# Changing a minibinder against a Pandoraea histidine kinase

The target is a histidine kinase from Pandoraea, possibly a single domain of it.

Target sequence: MEADRESGTSISASALRRRAATRQTDRSLPVVQGEVALARICAAMHERWQVDVTMRHETIFFEARDLDTCSIRQSTGTLIERCMRAVDDEGAVRALTMNLMLCRRGFLFGTRGPLLVLHRYVAPWETFETCMDAIHDFLHVSDRVKRVVMSS

Starting binder: MLSREERAVIAAAQFRLNILEDELREARGNPNPRVRRLSVRYIRYYIEAIRFTLREELRALRRRRRRR

Modelled complex:
């Protein structure tokens, strides 16, 4: 009997069920950078939320309100960004002060030249559905936060 | 020797730190002194928080392996 030596495992029915479940979640873990994973996200955004998305190289692009450019990139984890237009310096100060409250949810305001950028990070061990939930939450939170930032 | 879990938390922390170093570089170039000071302060603080959290996560992972 050579099978145990070569496989290094003893497989039970519950291990097989866990391996099948693990295969389903492995699309979110580990983070394998690739166009296949982003293509699945693009399709889901279009199907679920009717968001017009463009995928270029390893980045998803879409527009938010006010012609803000949004992007989604994957590397070790998923980074969601919105470049916010039409934010003055007082709005930028308000946004940067909000970082104390936002960081616990994985959000961060930064600046890129004159633009205010909202980031959200999703860890590479999160499931595909958790990542989709994070993107959906980002769409709503970023709109809500921009209204606060824009208010005088 | 680093486990798979240890490598994953290190890689995730390093990715986040790389993003924040880029954001810090951008923040230092902001022409408004108030915006610049706030940006640099919060980004630096967040960098230190990530480094601290990484150390605590690694410590916890190593304790779990020993308690088995």

All structures and outcomes here come from computation, not from experiment.

## The middle of the two binder helices

Problem: What is the likely effect of Phe15Leu in the binder?

Solution: A predicted loss in binding, so the starting design remains the current lead. Phe15, on the binder's first helix, rests against target Ser75, Thr76, Leu79 and Tyr121. The variant cannot be placed reliably on the target, perhaps because leucine covers less of this patch than an aromatic ring does.

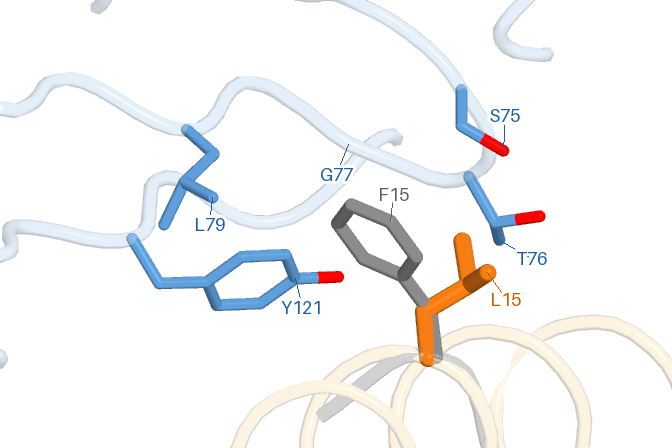
Phe15Leu overlaid on the earlier pose, with the old side chain gray, the new one orange, and target Ser75, Thr76, Leu79 and Tyr121 blue. In every panel, a dashed line is a polar contact in that particular model; the description keeps to bonds found in a majority of the models.

Problem: Should Arg16His/Leu20Met/Tyr46Trp be a priority when choosing binders to make?

Solution: No, predicted binding falls. In the current lead, Arg16 lies against target Tyr121, Leu20 grazes target Leu108, and Tyr46 on the second helix covers target Cys103 and Leu108. No dependable binding arrangement emerges for the variant. Tryptophan may be too bulky, but the three changes cannot be separated.

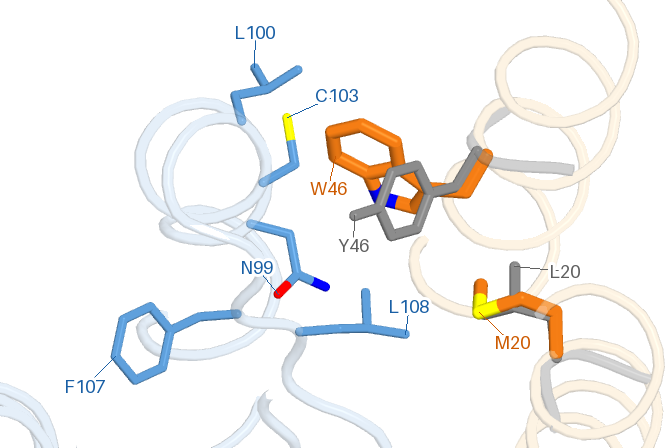
Tyr46Trp and Leu20Met overlaid on the earlier pose, near target Cys103, Phe107 and Leu108.

Problem: What does Phe15Gln/Arg16Lys do to affinity?

Solution: It lowers predicted affinity. Both original residues touch target Tyr121, and the variant's placement is uncertain. Lysine keeps the positive charge, while glutamine trades a ring for a flexible polar chain. This fits a need for an aromatic residue at binder position 15, though lysine may contribute.

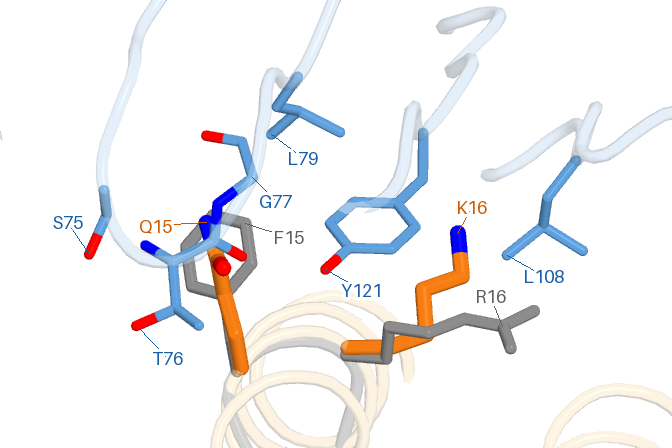
Phe15Gln/Arg16Lys overlaid on the earlier pose, near target Thr76, Leu79 and Tyr121.

Problem: Does Arg16His/Tyr42Asn leave binding intact?

Solution: No, modelled binding is impaired. Binder Tyr42 lies across target Leu96 and Leu100, a hydrophobic helix face that small, polar asparagine would cover poorly. However, the Arg16 contact with target Tyr121 is also at stake, and there is no trustworthy structure to settle the cause.

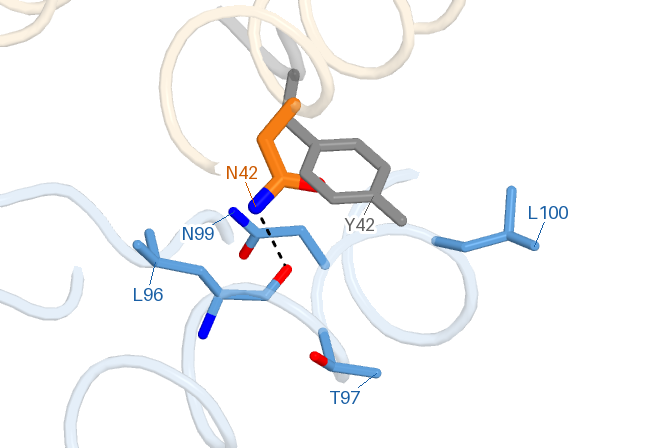
Tyr42Asn beside target Leu96, Asn99 and Leu100.

Problem: With Leu20Phe/Tyr42Leu, is binding tightened or loosened?

Solution: Loosened, according to the prediction. The variant adds bulk beside target Leu108 and removes the ring over target Leu96 and Leu100. Its new contacts are uncertain, but choosing hydrophobic replacements is apparently not enough to preserve the fit.

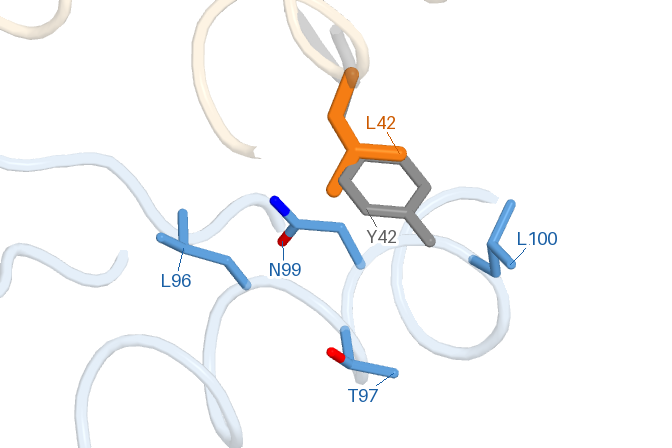
Tyr42Leu overlaid on the earlier pose, beside target Leu96 and Leu100.

## Around target Tyr121 and Trp125

Problem: What is the call on Leu54Phe/Glu57Lys: keep, cut or indifferent?

Solution: Keep; predicted binding improves, and this becomes the current lead. Neither original residue has a lasting target contact, whereas both replacements settle against target Trp125. A phenyl ring and lysine's long carbon chain both suit an indole surface, so either could help. The binder also shifts: Tyr46 gains a hydrogen bond to the backbone of target Gly106, and Phe15 leaves target Leu79.

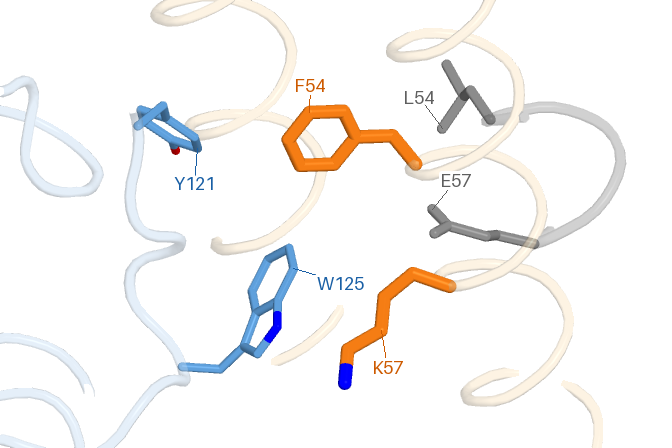
Leu54Phe/Glu57Lys with target Tyr121 and Trp125.

Problem: What is the likely effect of Arg16Gln/Arg34Val?

Solution: Binding is expected to weaken. Binder Arg16 leans on target Tyr121 and binder Arg34 on target Val93. The variant has no convincing placement; the shorter side chains, the lost positive charges, or both may be responsible.

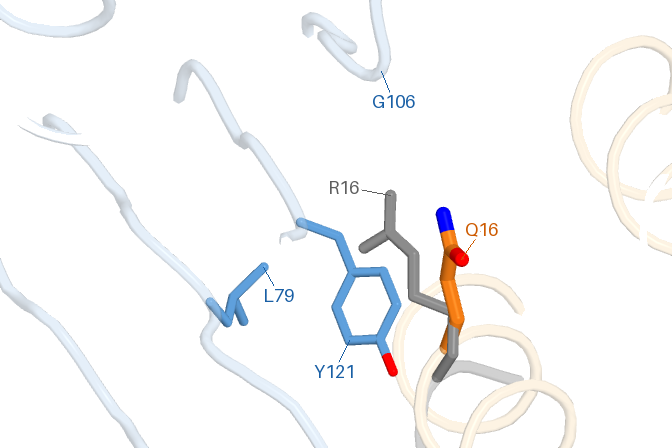
Arg16Gln with target Leu79, Gly106 and Tyr121.

Problem: Does Phe15Tyr deserve priority?

Solution: Yes, computed binding rises, and the change is carried forward. Tyrosine meets target Ser75, Thr76 and Tyr121 just as phenylalanine does, so the contacts do not explain the gain. Plausibly the ring preserves the fit while the hydroxyl suits the polar loop.

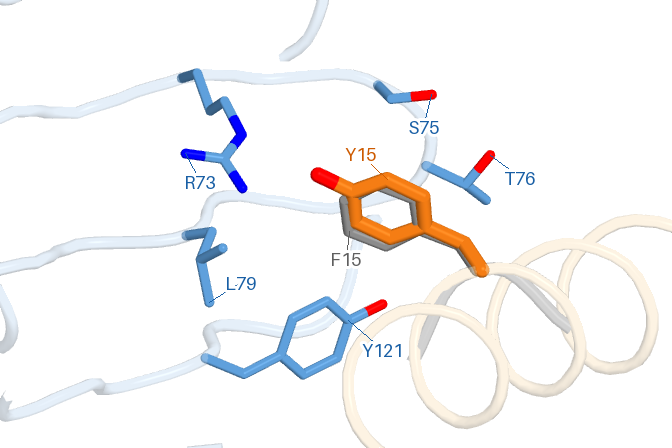
Phe15Tyr with the old binder overlaid on the new pose, near target Ser75, Thr76 and Tyr121.

## Around target Arg112 and Val93

Problem: What does Glu23Gln/Tyr46His do to affinity?

Solution: It sharply lowers predicted affinity. Binder Glu23 sits near the like-charged target Glu81, but forms a salt bridge with target Arg112 and rests on target His119. Gln23 only brushes that region. His46 still meets target Cys103 and Leu108 but lacks the hydrogen bond to target Gly106. Either lost polar interaction could matter.

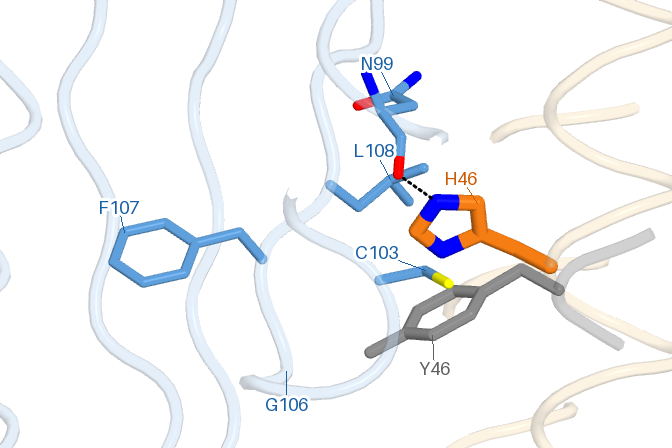
Tyr46His with target Cys103, Gly106 and Leu108.

Problem: Does Ala11Ser/Arg34Met leave binding intact?

Solution: No, predicted binding is severely impaired. Locally little differs: Ser11 skims target Thr76 as alanine does, and Met34 retains the contact with target Val93. Elsewhere, binder Ala12, Glu26 and Val35 lose their contacts with target Trp125, Arg112 and Ala92, respectively. This suggests a broad loosening that cannot be assigned to either change.

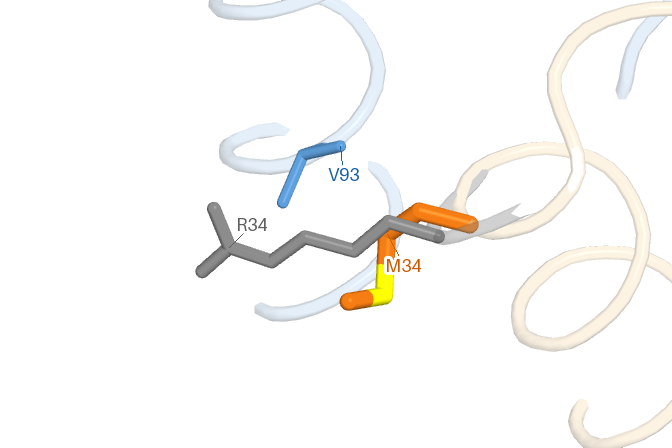
Arg34Met beside target Val93.

Problem: With Glu23Leu/Asn30Gln, is binding tightened or loosened?

Solution: Tightened in the model, making this the current lead. Leu23 gives up the salt bridge but stays on target His119, and it brings no negative charge near target Glu81. In the binder's loop, Asn30 hardly reaches target Thr111 and Gly113, while the longer Gln30 hydrogen-bonds to the first and to the backbone of the second. Binder Val35 also gains contact with target Asp89. Together these appear to outweigh the lost bridge.

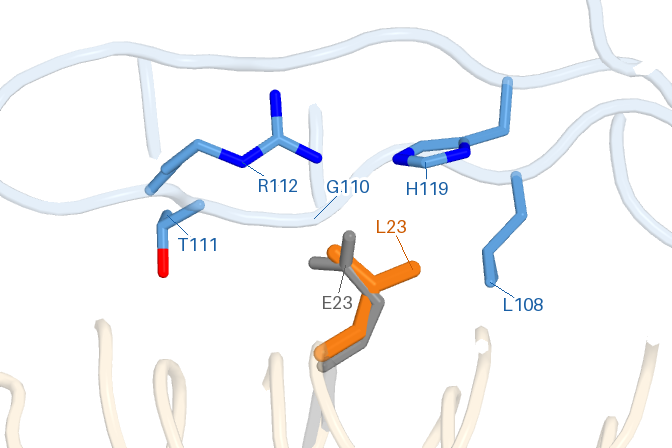
Glu23Leu with target Thr111, Arg112 and His119.

Problem: Keep, cut or indifferent for Ala12Lys/Glu26Arg?

Solution: Cut; predicted binding is far worse. Binder Ala12 nestles against target Pro124 and Trp125, while Glu26 lies along target Arg112 and hydrogen-bonds to the backbone of target Gly113. The variant finds no reliable seat. Lysine may crowd a small space, and arginine may be repelled by target Arg112.

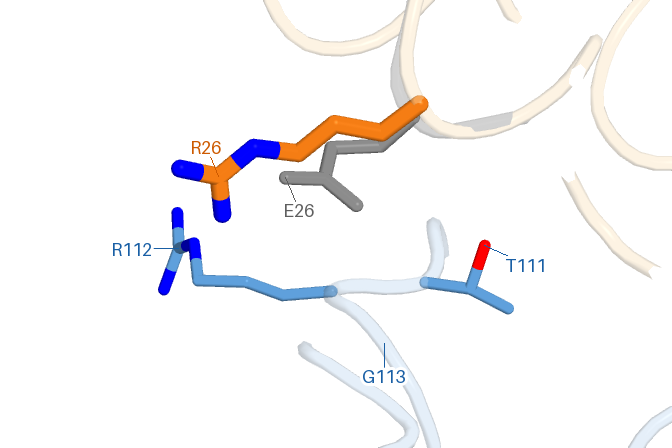
Glu26Arg overlaid on the earlier pose, near target Thr111, Arg112 and Gly113.

Problem: What is the likely effect of Arg16His/Glu26Asp?

Solution: A predicted gain in binding, and both changes join the current lead. His16 keeps the contact with target Tyr121 and adds a hydrogen bond to target His119. Asp26 retains glutamate's contacts and adds a hydrogen bond to target Thr111.

Binder Leu20, Ile43 and Tyr45 pick up target His119, Leu108 and Cys103, respectively, while binder Ala12, Leu23 and Val35 let go of target Trp125, His119 and Asp89. The new hydrogen bonds are a plausible source of the gain. The earlier losses involving Arg16His may therefore reflect its partner changes or the different background.

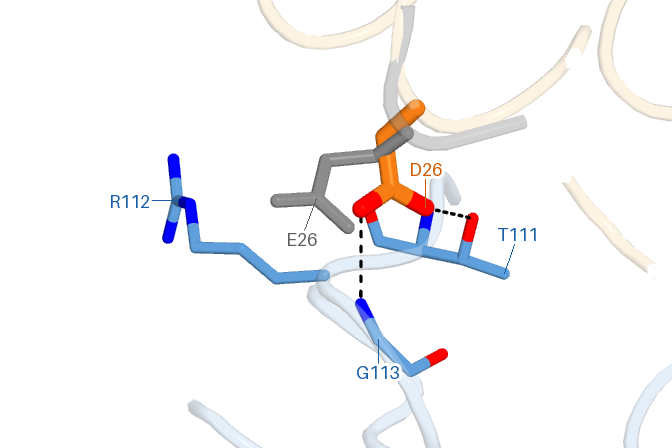
Glu26Asp with target Thr111, Arg112 and Gly113.

## Along both helices and their connecting loop

Problem: Should Ala8Leu/Ile19Ala/Asn32Ser be prioritized?

Solution: Yes, predicted binding rises, and this becomes the current lead. Leu8 reaches target Pro124, where alanine has no stable contact. Ala19 still touches target Leu79 despite being smaller, and Ser32 keeps the hydrogen bond to target Asp89 with less packing.

Binder Ala11, Ala12 and Tyr15 gain contact with target Thr76, Trp125 and Gly77, while binder Val35, Tyr45 and Tyr46 lose packing against target Leu96, Cys103 and Gly106. The first helix may sit more snugly, though no single change can take the credit.

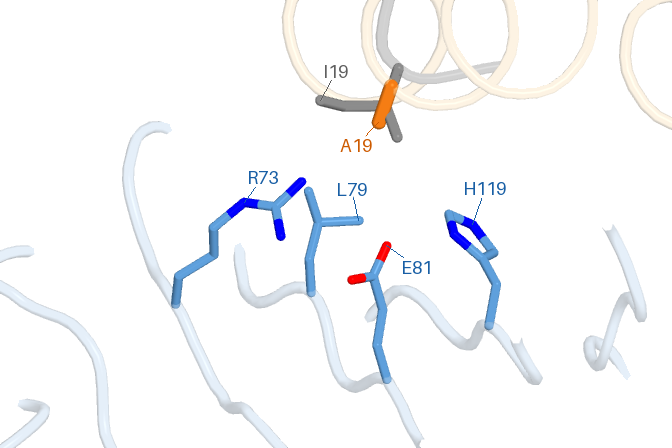
Ile19Ala with target Arg73, Leu79, Glu81 and His119.

Problem: What does Arg34Gln do to affinity?

Solution: It leaves predicted affinity about the same, so Arg34 stays. In the current lead, arginine forms a salt bridge with target Glu90. Glutamine loses it but remains against target Val93, and binder Val35 regains target Leu96. The bridge seems dispensable here.

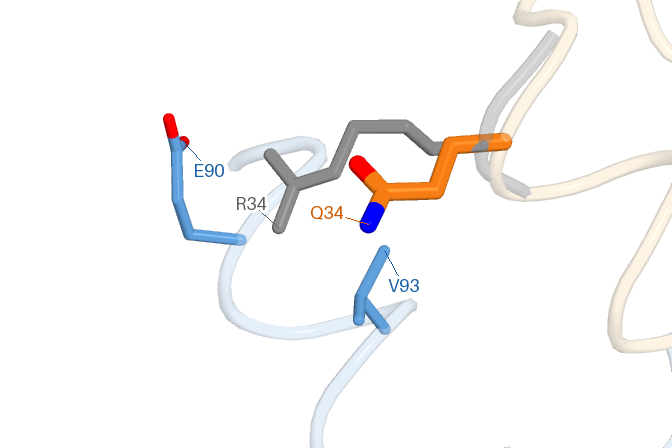
Arg34Gln with target Glu90 and Val93.

Problem: Does Arg59Asp leave binding intact?

Solution: Yes, computed binding is essentially untouched, and the change is not adopted. Neither side chain, late in the second helix, holds a contact with the target, which probably explains why reversing the charge matters so little.

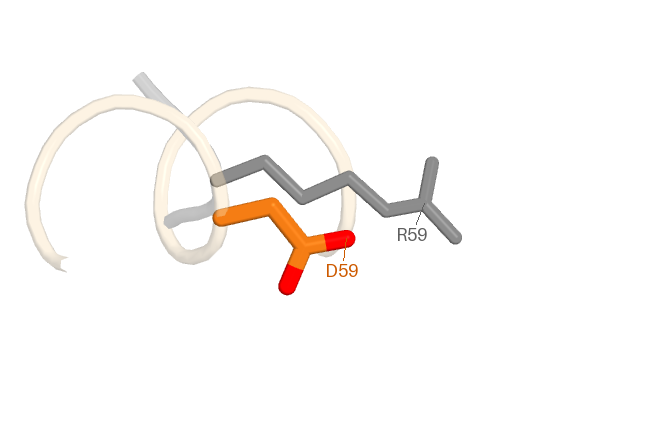
Arg59Asp, with no target residue near enough to draw.

Problem: With Ala11Ser/Tyr42Ser, is binding tightened or loosened?

Solution: Seemingly neither in the prediction, so the current lead stands. Ser11 stays against target Thr76 and adds a hydrogen bond to it. Ser42 gives up tyrosine's cover of target Leu96 and Leu100, but still touches target Asn99 and now hydrogen-bonds to it. The polar gains may offset the lost hydrophobic contact.

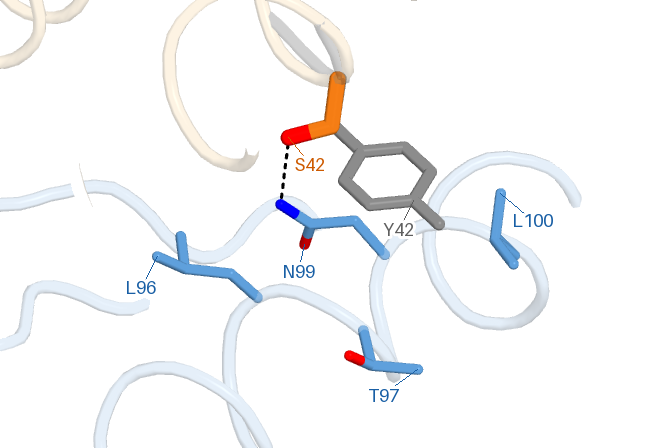
Tyr42Ser with target Leu96, Asn99 and Leu100.

Problem: What is the call on Ser39Ala/Tyr46His: keep, cut or indifferent?

Solution: Indifferent; predicted binding is flat, and neither change is carried forward. Ala39 meets target Leu96 as serine does. His46 holds target Cys103 and Leu108 without the hydrogen bond to target Gly106. This points toward Glu23Gln as the cause of the large loss with Glu23Gln/Tyr46His, although the backgrounds differ.

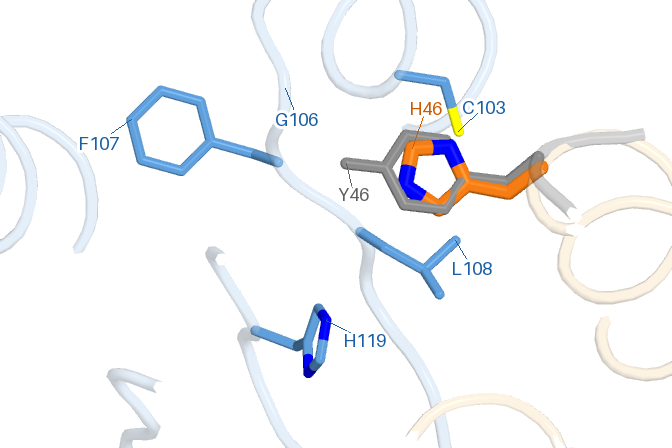
Tyr46His with target Cys103, Gly106 and Leu108.

Problem: What is the likely effect of Ala11Ser/Pro31Lys?

Solution: A large predicted loss in binding. Binder residue 11 stays on target Thr76 and residue 31 has no persistent target contact in either form, so the contacts offer no explanation. Since Ala11Ser is tolerated alongside Tyr42Ser, one inference is that rigid proline shapes the loop between the helices. Yet Ala11Ser also appears in the large loss with Arg34Met and cannot be cleared.

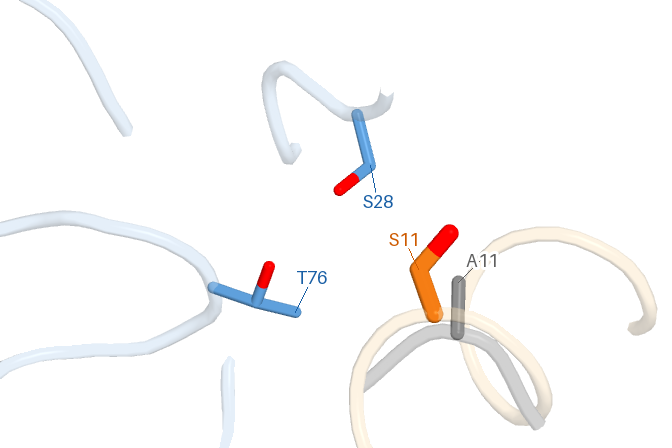
Ala11Ser with the old binder overlaid on the new pose, near target Ser28 and Thr76.

## The whole interface

The best design is the one reached with Ala8Leu/Ile19Ala/Asn32Ser, which also carries Phe15Tyr, Arg16His, Glu23Leu, Glu26Asp, Asn30Gln, Leu54Phe and Glu57Lys. It is predicted to be far better than the start, with a confidently modelled interface.

Final binder: MLSREERLVIAAAQYHLNALEDLLRDARGQPSPRVRRLSVRYIRYYIEAIRFTFREKLRALRRRRRRR

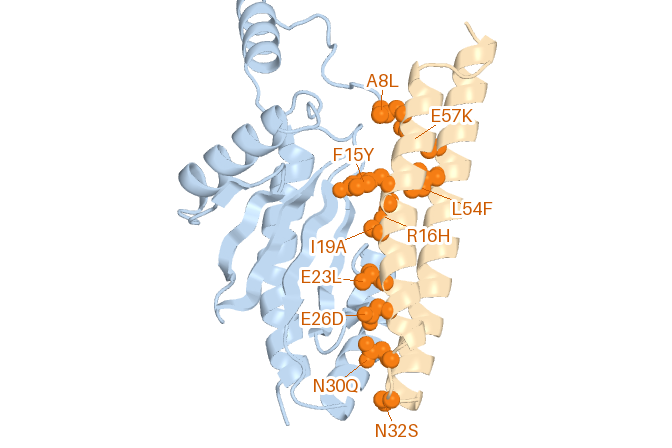
The final complex, with the target pale blue, the binder pale orange and side chains that differ from the start as orange spheres.

The predictions favor an aromatic residue at binder position 15, preferably tyrosine, against target Ser75, Thr76 and Tyr121. Most other preferences rest on combined changes. Around target Pro124 and Trp125, they favor nonpolar contact from binder Leu8, Phe54 and the chain of Lys57, with a small Ala12. Across the target's strands, they favor binder Ala19 on target Leu79, Leu23 on target His119 and a ring at position 46 over target Cys103 and Leu108. Hydrogen-bonding side chains suit binder positions 16, 26, 30 and 32, reaching target His119, Thr111, Gly113 and Asp89.

Binder position 34 accepts arginine or glutamine, and position 42 accepts tyrosine or, alongside Ser11, serine. The predictions argue against removing the ring at binder position 15. They most strongly disfavor the pairs that put long positive side chains at 12 and 26, combine Gln23 with His46, or join Ser11 with either Met34 or Lys31.